Shaping a minibinder against a Tir chaperone family protein

The target is a bacterial protein of the Tir chaperone family, or possibly one domain of it, with this sequence: MVNDYLRRFASASELDVSPLDEDGYAEVSRGSAKVGVNVLEEHGVLLLLSRIMDVPKEEREGFYRRLLELNFLVTSDAAFAIDRDRDAVYLRAHRRLSGLDYEEFEDLLGKVAEVADEWDDRLAELFPRD

Its site is formed mostly by two helical stretches, with nearby strands and loops, and mixes hydrophobic and charged side chains. The starting binder has 88 residues and three helices: SNGLTEKEKKEALKALGEDLKRDVDESGNKGLYTLYFFAMGLYRAAEEFYEAAKEEKDKEDYKKFMEFFEEQLKILEAKIKAARAAAQ

A model of the two together, with the target as the first chain:
């Protein structure tokens, strides 16, 4: 199912899309942004993750509060989350695999990729990474 | 977050927008990255509310929020560029 959706998405979007691997992982690239596609069959969940920025080294508590304030306003489509191991902010979205059709898949993946690329491009322009 | 009314969305944008403006007005050369990220998030939230709103009055209100956050982003961009020039 999802591997077929990824192939159709790649054809429709012209984005760089890897095939789903044996662990249920694929990657979609839009510009410099990468969206990890995770098929968690044991939980019946599609999980999308895209890295946005590093967690700042200073004023971290204030930064976390701002993330929570933003999450209050975001729709059900996505939320900000922190990857402990990477110490980085990700845009995270999920859907149940049950009842997932291509239109929902395309809309969700396309939106996550678009947002991630816009944020990465704008932040990189003003805050060059070393 | 699902379930917010248009009134609740506007009240949240107004409150956080006031916090943003105060922080931008009082900002020096530190915290600009975090503040820019926050302003971008508020702009995107207003834009999503604009696109989802069904009533023209609500769309007009969200458009005003988008314009306000865009202004703050421009101010922050200028501060960031000035801070980078001073560091070089």

Every structure and binding outcome described here is computed, with none measured. Each candidate makes replacements in the binder and is compared with the working design, the best one up to that point.

What does L32Q/Y33F/L42M/E48A do? The binder's Tyr33 rests against target Met53, Leu123 and Phe127, and its Leu32 grazes that phenylalanine. Binder Leu42 meets target Leu70, while binder Glu48 pairs with target Lys111. Predicted binding is far weaker, and no reliable pose emerges, so contacts cannot show which replacement is responsible.

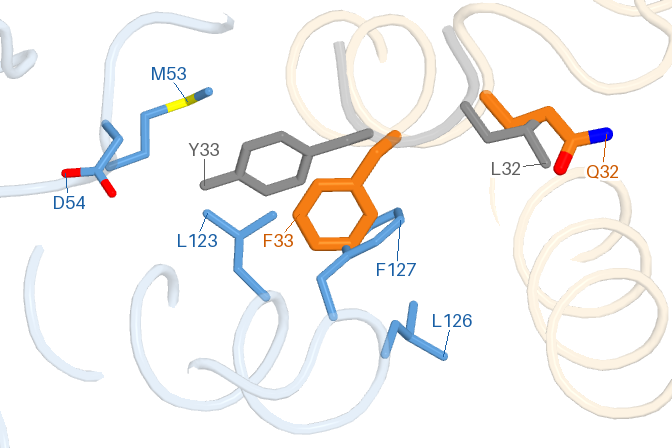
Y33F and L32Q are overlaid on the earlier pose near target Met53, Leu123 and Phe127, with old side chains gray, new ones orange and target residues blue. Dashes in these pictures mark polar contacts in a single prediction; the text follows the consensus of the predictions, so the two can differ.

How does N2R/Y36F/E48S/E51D fare? Binder Tyr36 hydrogen-bonds to target Arg122 and lies against target Leu123, Leu126 and Phe127. The binder's Glu48 pairs with target Lys111, its Glu51 brushes that lysine, and its Asn2 has no lasting partner. The candidate ranks worse. Binder Phe36 keeps the packing but lacks the bonding hydroxyl, and binder Ser48 trades the salt bridge for a hydrogen bond to target Thr75. Either loss could explain the decline.

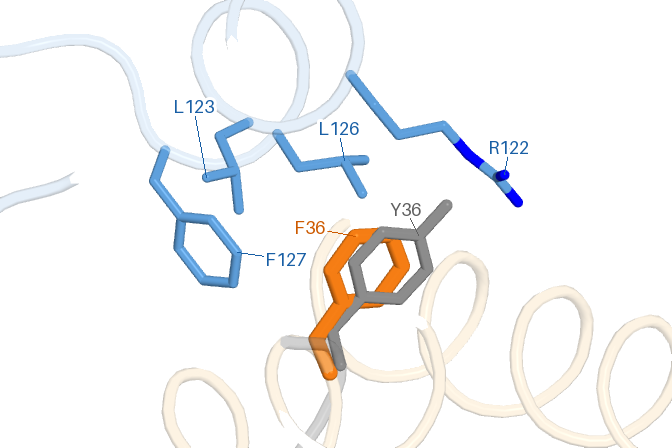
Y36F is shown with target Arg122, Leu123, Leu126 and Phe127.

What follows from L16E/Y33F/R44D/F49I? The binder's Leu16 and Phe49 share target Leu73, and its Tyr33 sits by target Met53 and Phe127. Binder Arg44 lies on target Trp119 and forms a salt bridge with target Glu118. This candidate comes out far behind in the prediction, without a dependable placement. Repulsion is plausible, since the new acids at binder positions 16 and 44 would face target Glu69 and Glu118.

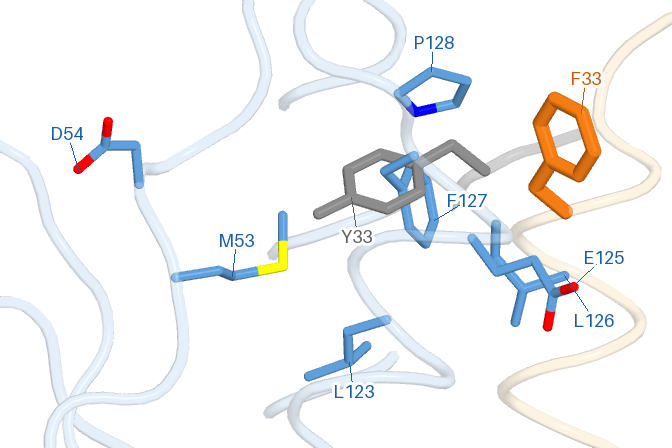
Y33F appears among target Met53, Asp54, Leu123 and Phe127.

How does R44Y/F49L/L73Y/R84K compare? Binder Arg44 engages target Glu118 and Trp119, and binder Phe49 covers target Leu73. The binder's own Leu73 skims target Arg122, and its Arg84 leans on target Pro128. By the model, the candidate is much less likely to bind. Its pose is uncertain, though tyrosine cannot supply the salt bridge to target Glu118, which may matter.

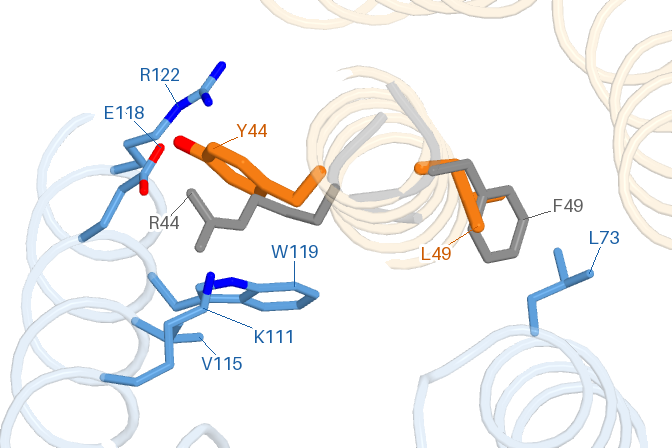
R44Y and F49L are superimposed on the earlier pose beside target Leu73, Glu118 and Trp119.

What happens with Y33V/M40F/K79R/A83V? Binder Tyr33 contacts target Met53, Leu123 and Phe127, and binder Met40 contacts target Trp119, Arg122 and Leu123. The other replaced residues have no steady partners. Predicted binding is stronger, and this becomes the working design. Binder Val33 retains only target Phe127, while binder Phe40 lies against target Glu118, Trp119 and Arg122. The binder's Asp19 and Glu70 gain salt bridges to target Arg66 and Arg122, respectively, and its Glu48 leaves target Lys111 for the backbone of target Thr75. A rigid aromatic ring may suit the tryptophan better than flexible methionine, but no replacement is tested alone.

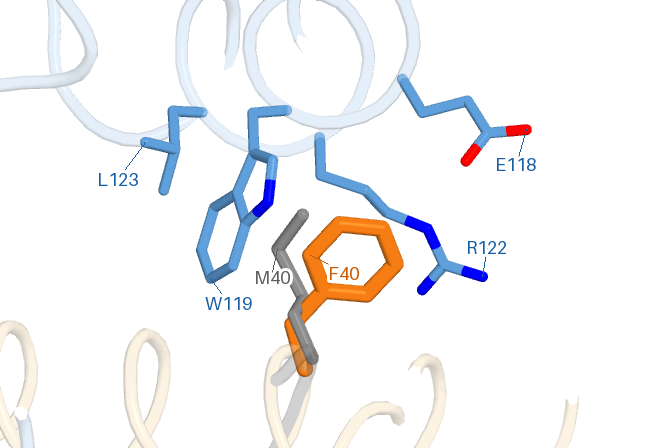
M40F is drawn with target Glu118, Trp119, Arg122 and Leu123.

Where does S1I/D23E/L32F/I80V land? Binder Asp23 pairs with target Arg66, and binder Ile80 sits on target Leu126 and Phe127. The binder's Ser1 and Leu32 lightly touch target Thr75 and Phe127, respectively. The candidate ranks far worse. Yet the salt bridge survives, binder Val80 keeps the same partners, and binder Ile1 and Phe32 settle against target Phe72 and Phe127. Binder Lys81 loses target Leu126, but the contacts hardly explain so large a drop.

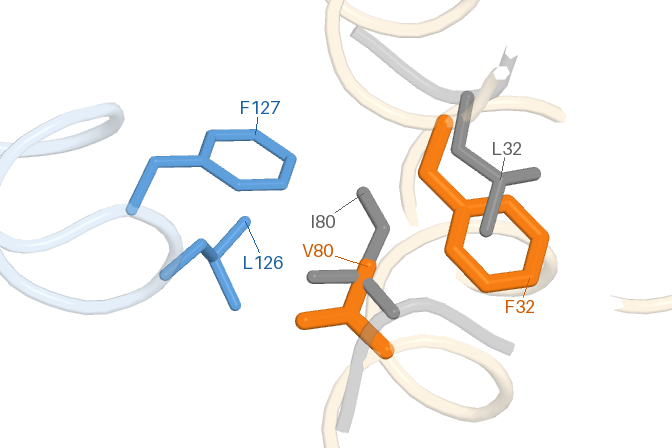
I80V and L32F are shown beside target Leu126 and Phe127.

What is the effect of E47R/K63L? Binder Glu47 sits close to the similarly charged target Glu118, while binder Lys63 makes no sustained contact. The candidate comes out ahead in the prediction, and both replacements enter the working design. Binder Arg47 now forms a salt bridge with target Glu118. Target Arg122 regains its hydrogen bond from binder Tyr36 and loses its pairing with binder Glu70. Turning repulsion into attraction is the likely benefit, although binder Leu63, still without a target partner, could contribute indirectly.

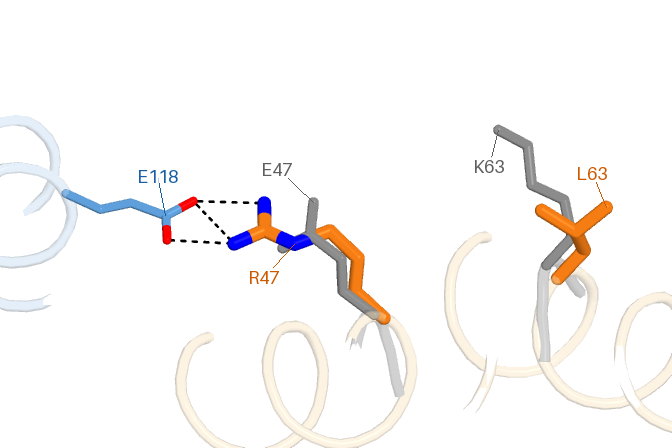
E47R and K63L are displayed with target Glu118.

How does the model treat L32W/T34S? Binder Leu32 only just reaches target Phe127, and binder Thr34 rests on target Phe63. Predicted binding is weaker. Binder Trp32 finds no stable contact, and binder Ser34 hydrogen-bonds to target Arg66, which loses its salt bridge with binder Asp19. The new bond may be poor compensation for that bridge and for threonine's packing against the ring.

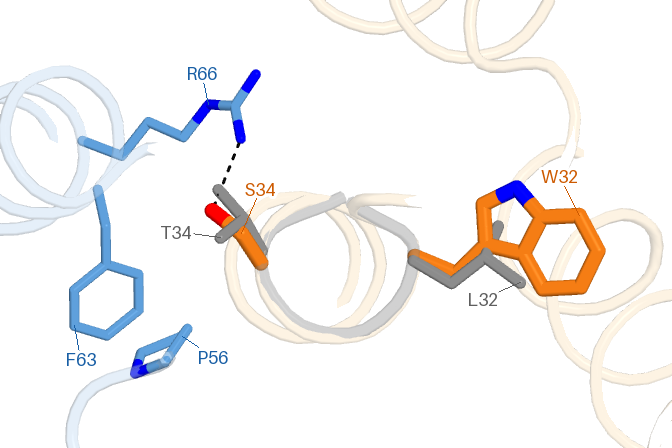
T34S and L32W appear with target Pro56, Phe63 and Arg66.

What comes of L42Q/R44K? Binder Leu42 touches target Leu70, while binder Arg44 runs along target Val115 and Trp119 and pairs with target Glu118. The candidate falls far behind in the prediction and cannot be placed reliably. Glutamine would put a polar amide against a hydrophobic residue, and lysine keeps the charge but loses arginine's flat, branched tip. Either might be costly.

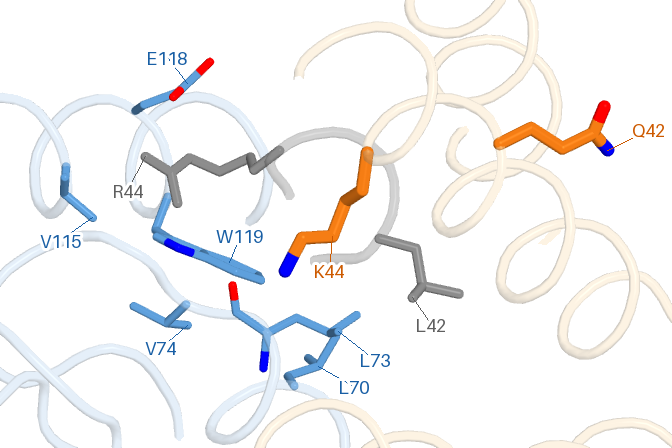
L42Q and R44K are laid over the earlier pose near target Leu70, Glu118 and Trp119.

What about V33M/F37T/E48Y/L73Q? Binder Phe37 nestles among target Met53, Phe63, Leu67, Leu70, Phe80 and Trp119. The binder's Val33 meets target Phe127, its Glu48 bonds to target Thr75, and its Leu73 grazes target Arg122. Binding is much less likely by the model, with no trustworthy pose. Small, polar threonine would probably leave the hydrophobic pocket underfilled, though the other replacements may share the blame.

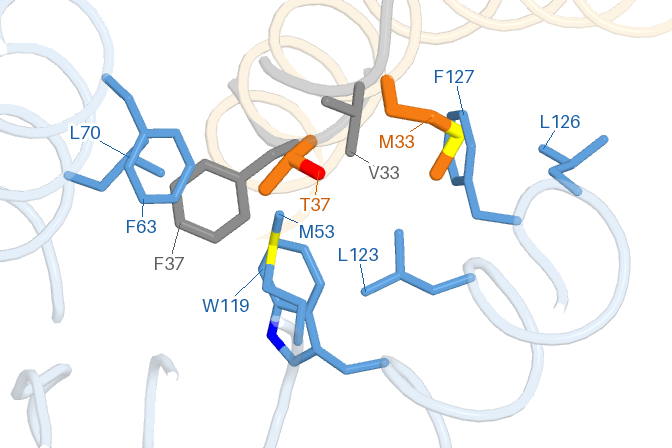
F37T and V33M are set on the earlier pose among target Met53, Phe63, Trp119 and Phe127.

How does Y36F/F38Y/L42N/K81Q perform? Binder Tyr36 bonds to target Arg122, and binder Lys81 touches target Leu126. The binder's Phe38 and Leu42 both cover target Leu70, with the ring also meeting target Arg66. The candidate ranks much worse, and its placement is unresolved. Adding polar groups around target Leu70 may be unfavorable, since they would shed water without obvious bonding partners.

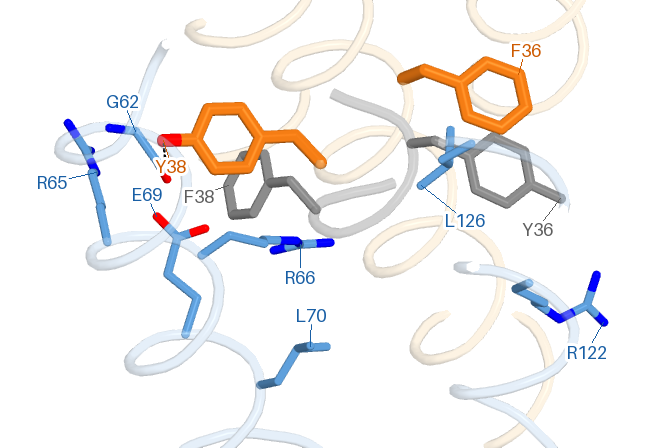
Y36F and F38Y are pictured with target Arg66, Leu70, Arg122 and Leu126.

What does F38Y/G41R/L42I/R44V bring? Binder Gly41 lies just within reach of target Leu70 and Trp119. The binder's Phe38 and Leu42 press on that leucine, and its Arg44 on that tryptophan while pairing with target Glu118. Predicted binding is much weaker, with no settled pose. An arginine may not fit where glycine lets the helix approach closely, and valine also forfeits the salt bridge.

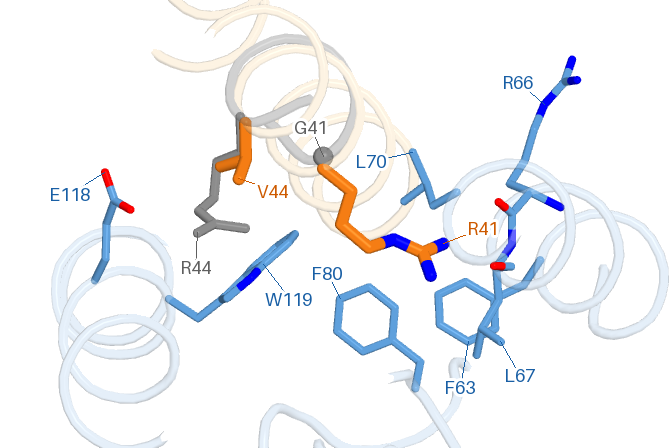
R44V and G41R are mapped onto the earlier pose near target Leu70, Phe80, Glu118 and Trp119.

How does L13E/L32V/E77K/I80P turn out? The binder's Leu13 and Leu32 brush target Leu73 and Phe127, respectively. Binder Glu77 and Ile80 lie against target Leu126, the isoleucine also reaching target Phe127. The candidate ranks far worse and yields no credible pose. Proline could disrupt the third helix, and the new charges might unsettle the fold further.

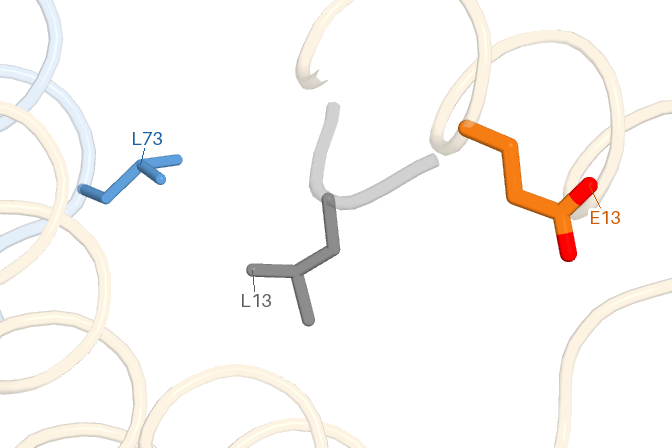
L13E is overlaid on the earlier pose beside target Leu73.

What results from L4V/K30L? Both are binder loop positions: Leu4 rests on target Phe72, and Lys30 has no regular partner. The candidate comes out behind in the prediction. Binder Val4 loses the contact, and binder Leu30 merely skims target Glu59. Valine is probably too short to reach the ring.

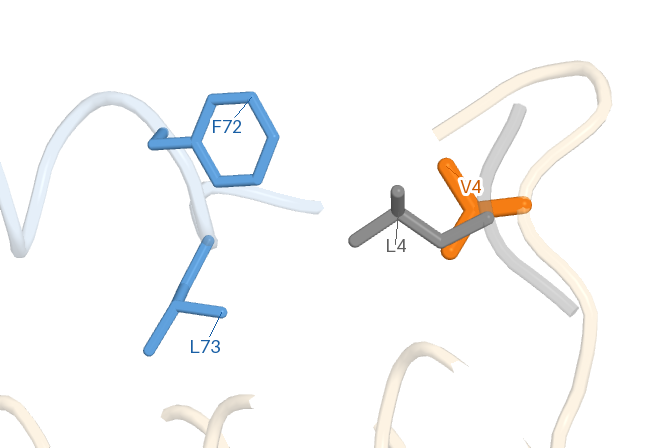
L4V is shown with target Phe72 and Leu73.

Where does L4R/Y36L/A45L/L73N stand? The binder's Leu4 and Ala45 touch target Phe72 and Leu73, respectively. Binder Tyr36 lies along target Leu123, Leu126 and Phe127 and bonds to target Arg122, which binder Leu73 grazes. The model finds binding far less likely and offers no firm pose. Losing tyrosine's ring and hydroxyl, or crowding the space alanine occupies, are possible causes.

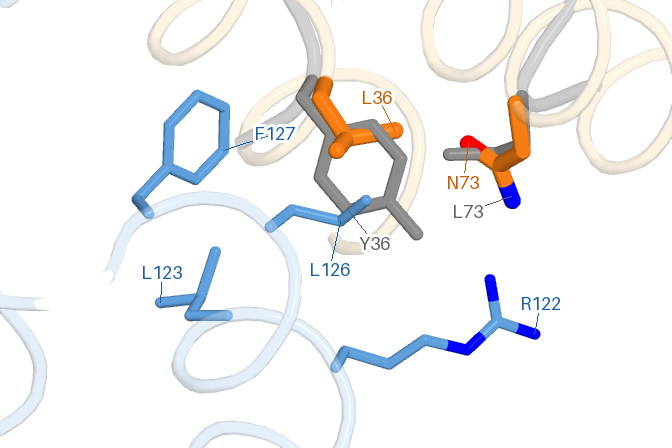
Y36L and L73N are placed on the earlier pose by target Arg122, Leu123, Leu126 and Phe127.

What does N2E/R44I change? In the working design, binder Asn2 hydrogen-bonds to the backbone of target Phe72 and Leu73, and binder Arg44 engages target Val115, Glu118 and Trp119. Predicted binding weakens. Binder Glu2 holds no contact, and binder Ile44 scarcely reaches target Glu118. The lost bonds and packing apparently outweigh any relief from removing a positive charge near target Lys111.

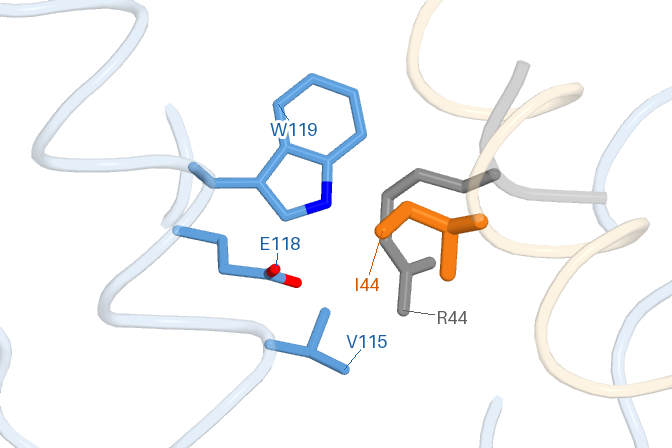
R44I appears beside target Val115, Glu118 and Trp119.

How does Y36F/F40N/R44S/R47E rank? Binder Tyr36 bonds to target Arg122, binder Phe40 covers target Glu118, Trp119 and Arg122, and both replaced arginines pair with that glutamate. It ranks worse. Binder Asn40 still touches target Trp119 and bonds to target Arg122, as binder Phe36 cannot. Binder Ser44 only brushes the tryptophan, and binder Glu47 returns a negative charge beside target Glu118. Exchanging salt bridges for repulsion probably contributes.

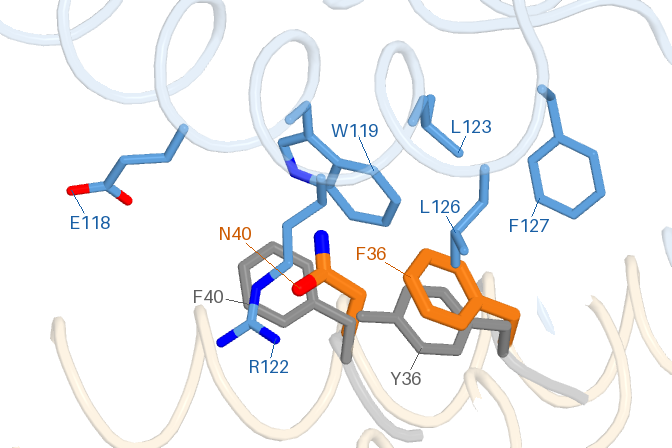
Y36F and F40N are drawn with target Glu118, Trp119, Arg122 and Leu126.

The best design overall carries Y33V/M40F/K79R/A83V and E47R/K63L. It ranks far better than the start and has a confidently predicted interface. Its sequence is: SNGLTEKEKKEALKALGEDLKRDVDESGNKGLVTLYFFAFGLYRAAREFYEAAKEEKDKEDYLKFMEFFEEQLKILEARIKAVRAAAQ

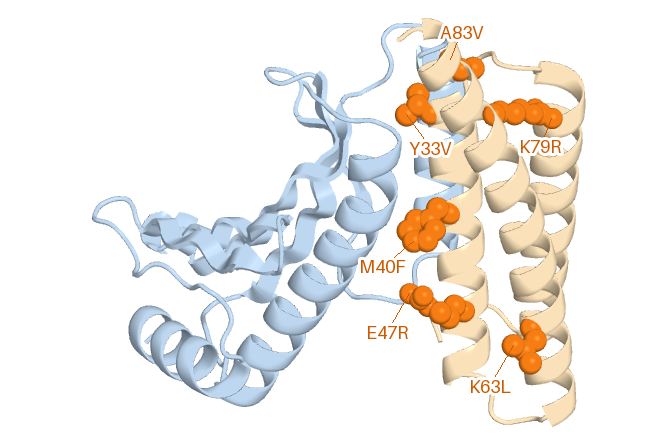
The whole final complex shows the target in pale blue, the binder in pale orange and side chains that differ from the start as orange spheres.

The predictions favor a binder whose second helix presents a hydrophobic face. On that helix, Phe37 fills the pocket around target Phe63, Phe80 and Trp119, Phe38 and Leu42 cover target Leu70, and Phe40 meets target Trp119. Binder Tyr36 offers both a ring for packing and a hydroxyl for target Arg122. Valine suffices at binder position 33, and positions 41 and 45 are probably best kept small.

Around this face, the predictions favor complementary charges: binder Arg44 and Arg47 for target Glu118, and binder Asp19 and Asp23 for target Arg66. Hydrophobic side chains hold the edges, with binder Leu4 on target Phe72, binder Leu16 and Phe49 on target Leu73, and binder Ile80 on target Leu126 and Phe127.

They disfavor acids facing target Glu118, polar groups against target Leu70, smaller side chains at binder positions 4 and 37, and proline within the third helix. Because every candidate combines replacements, these preferences for individual positions remain inferences.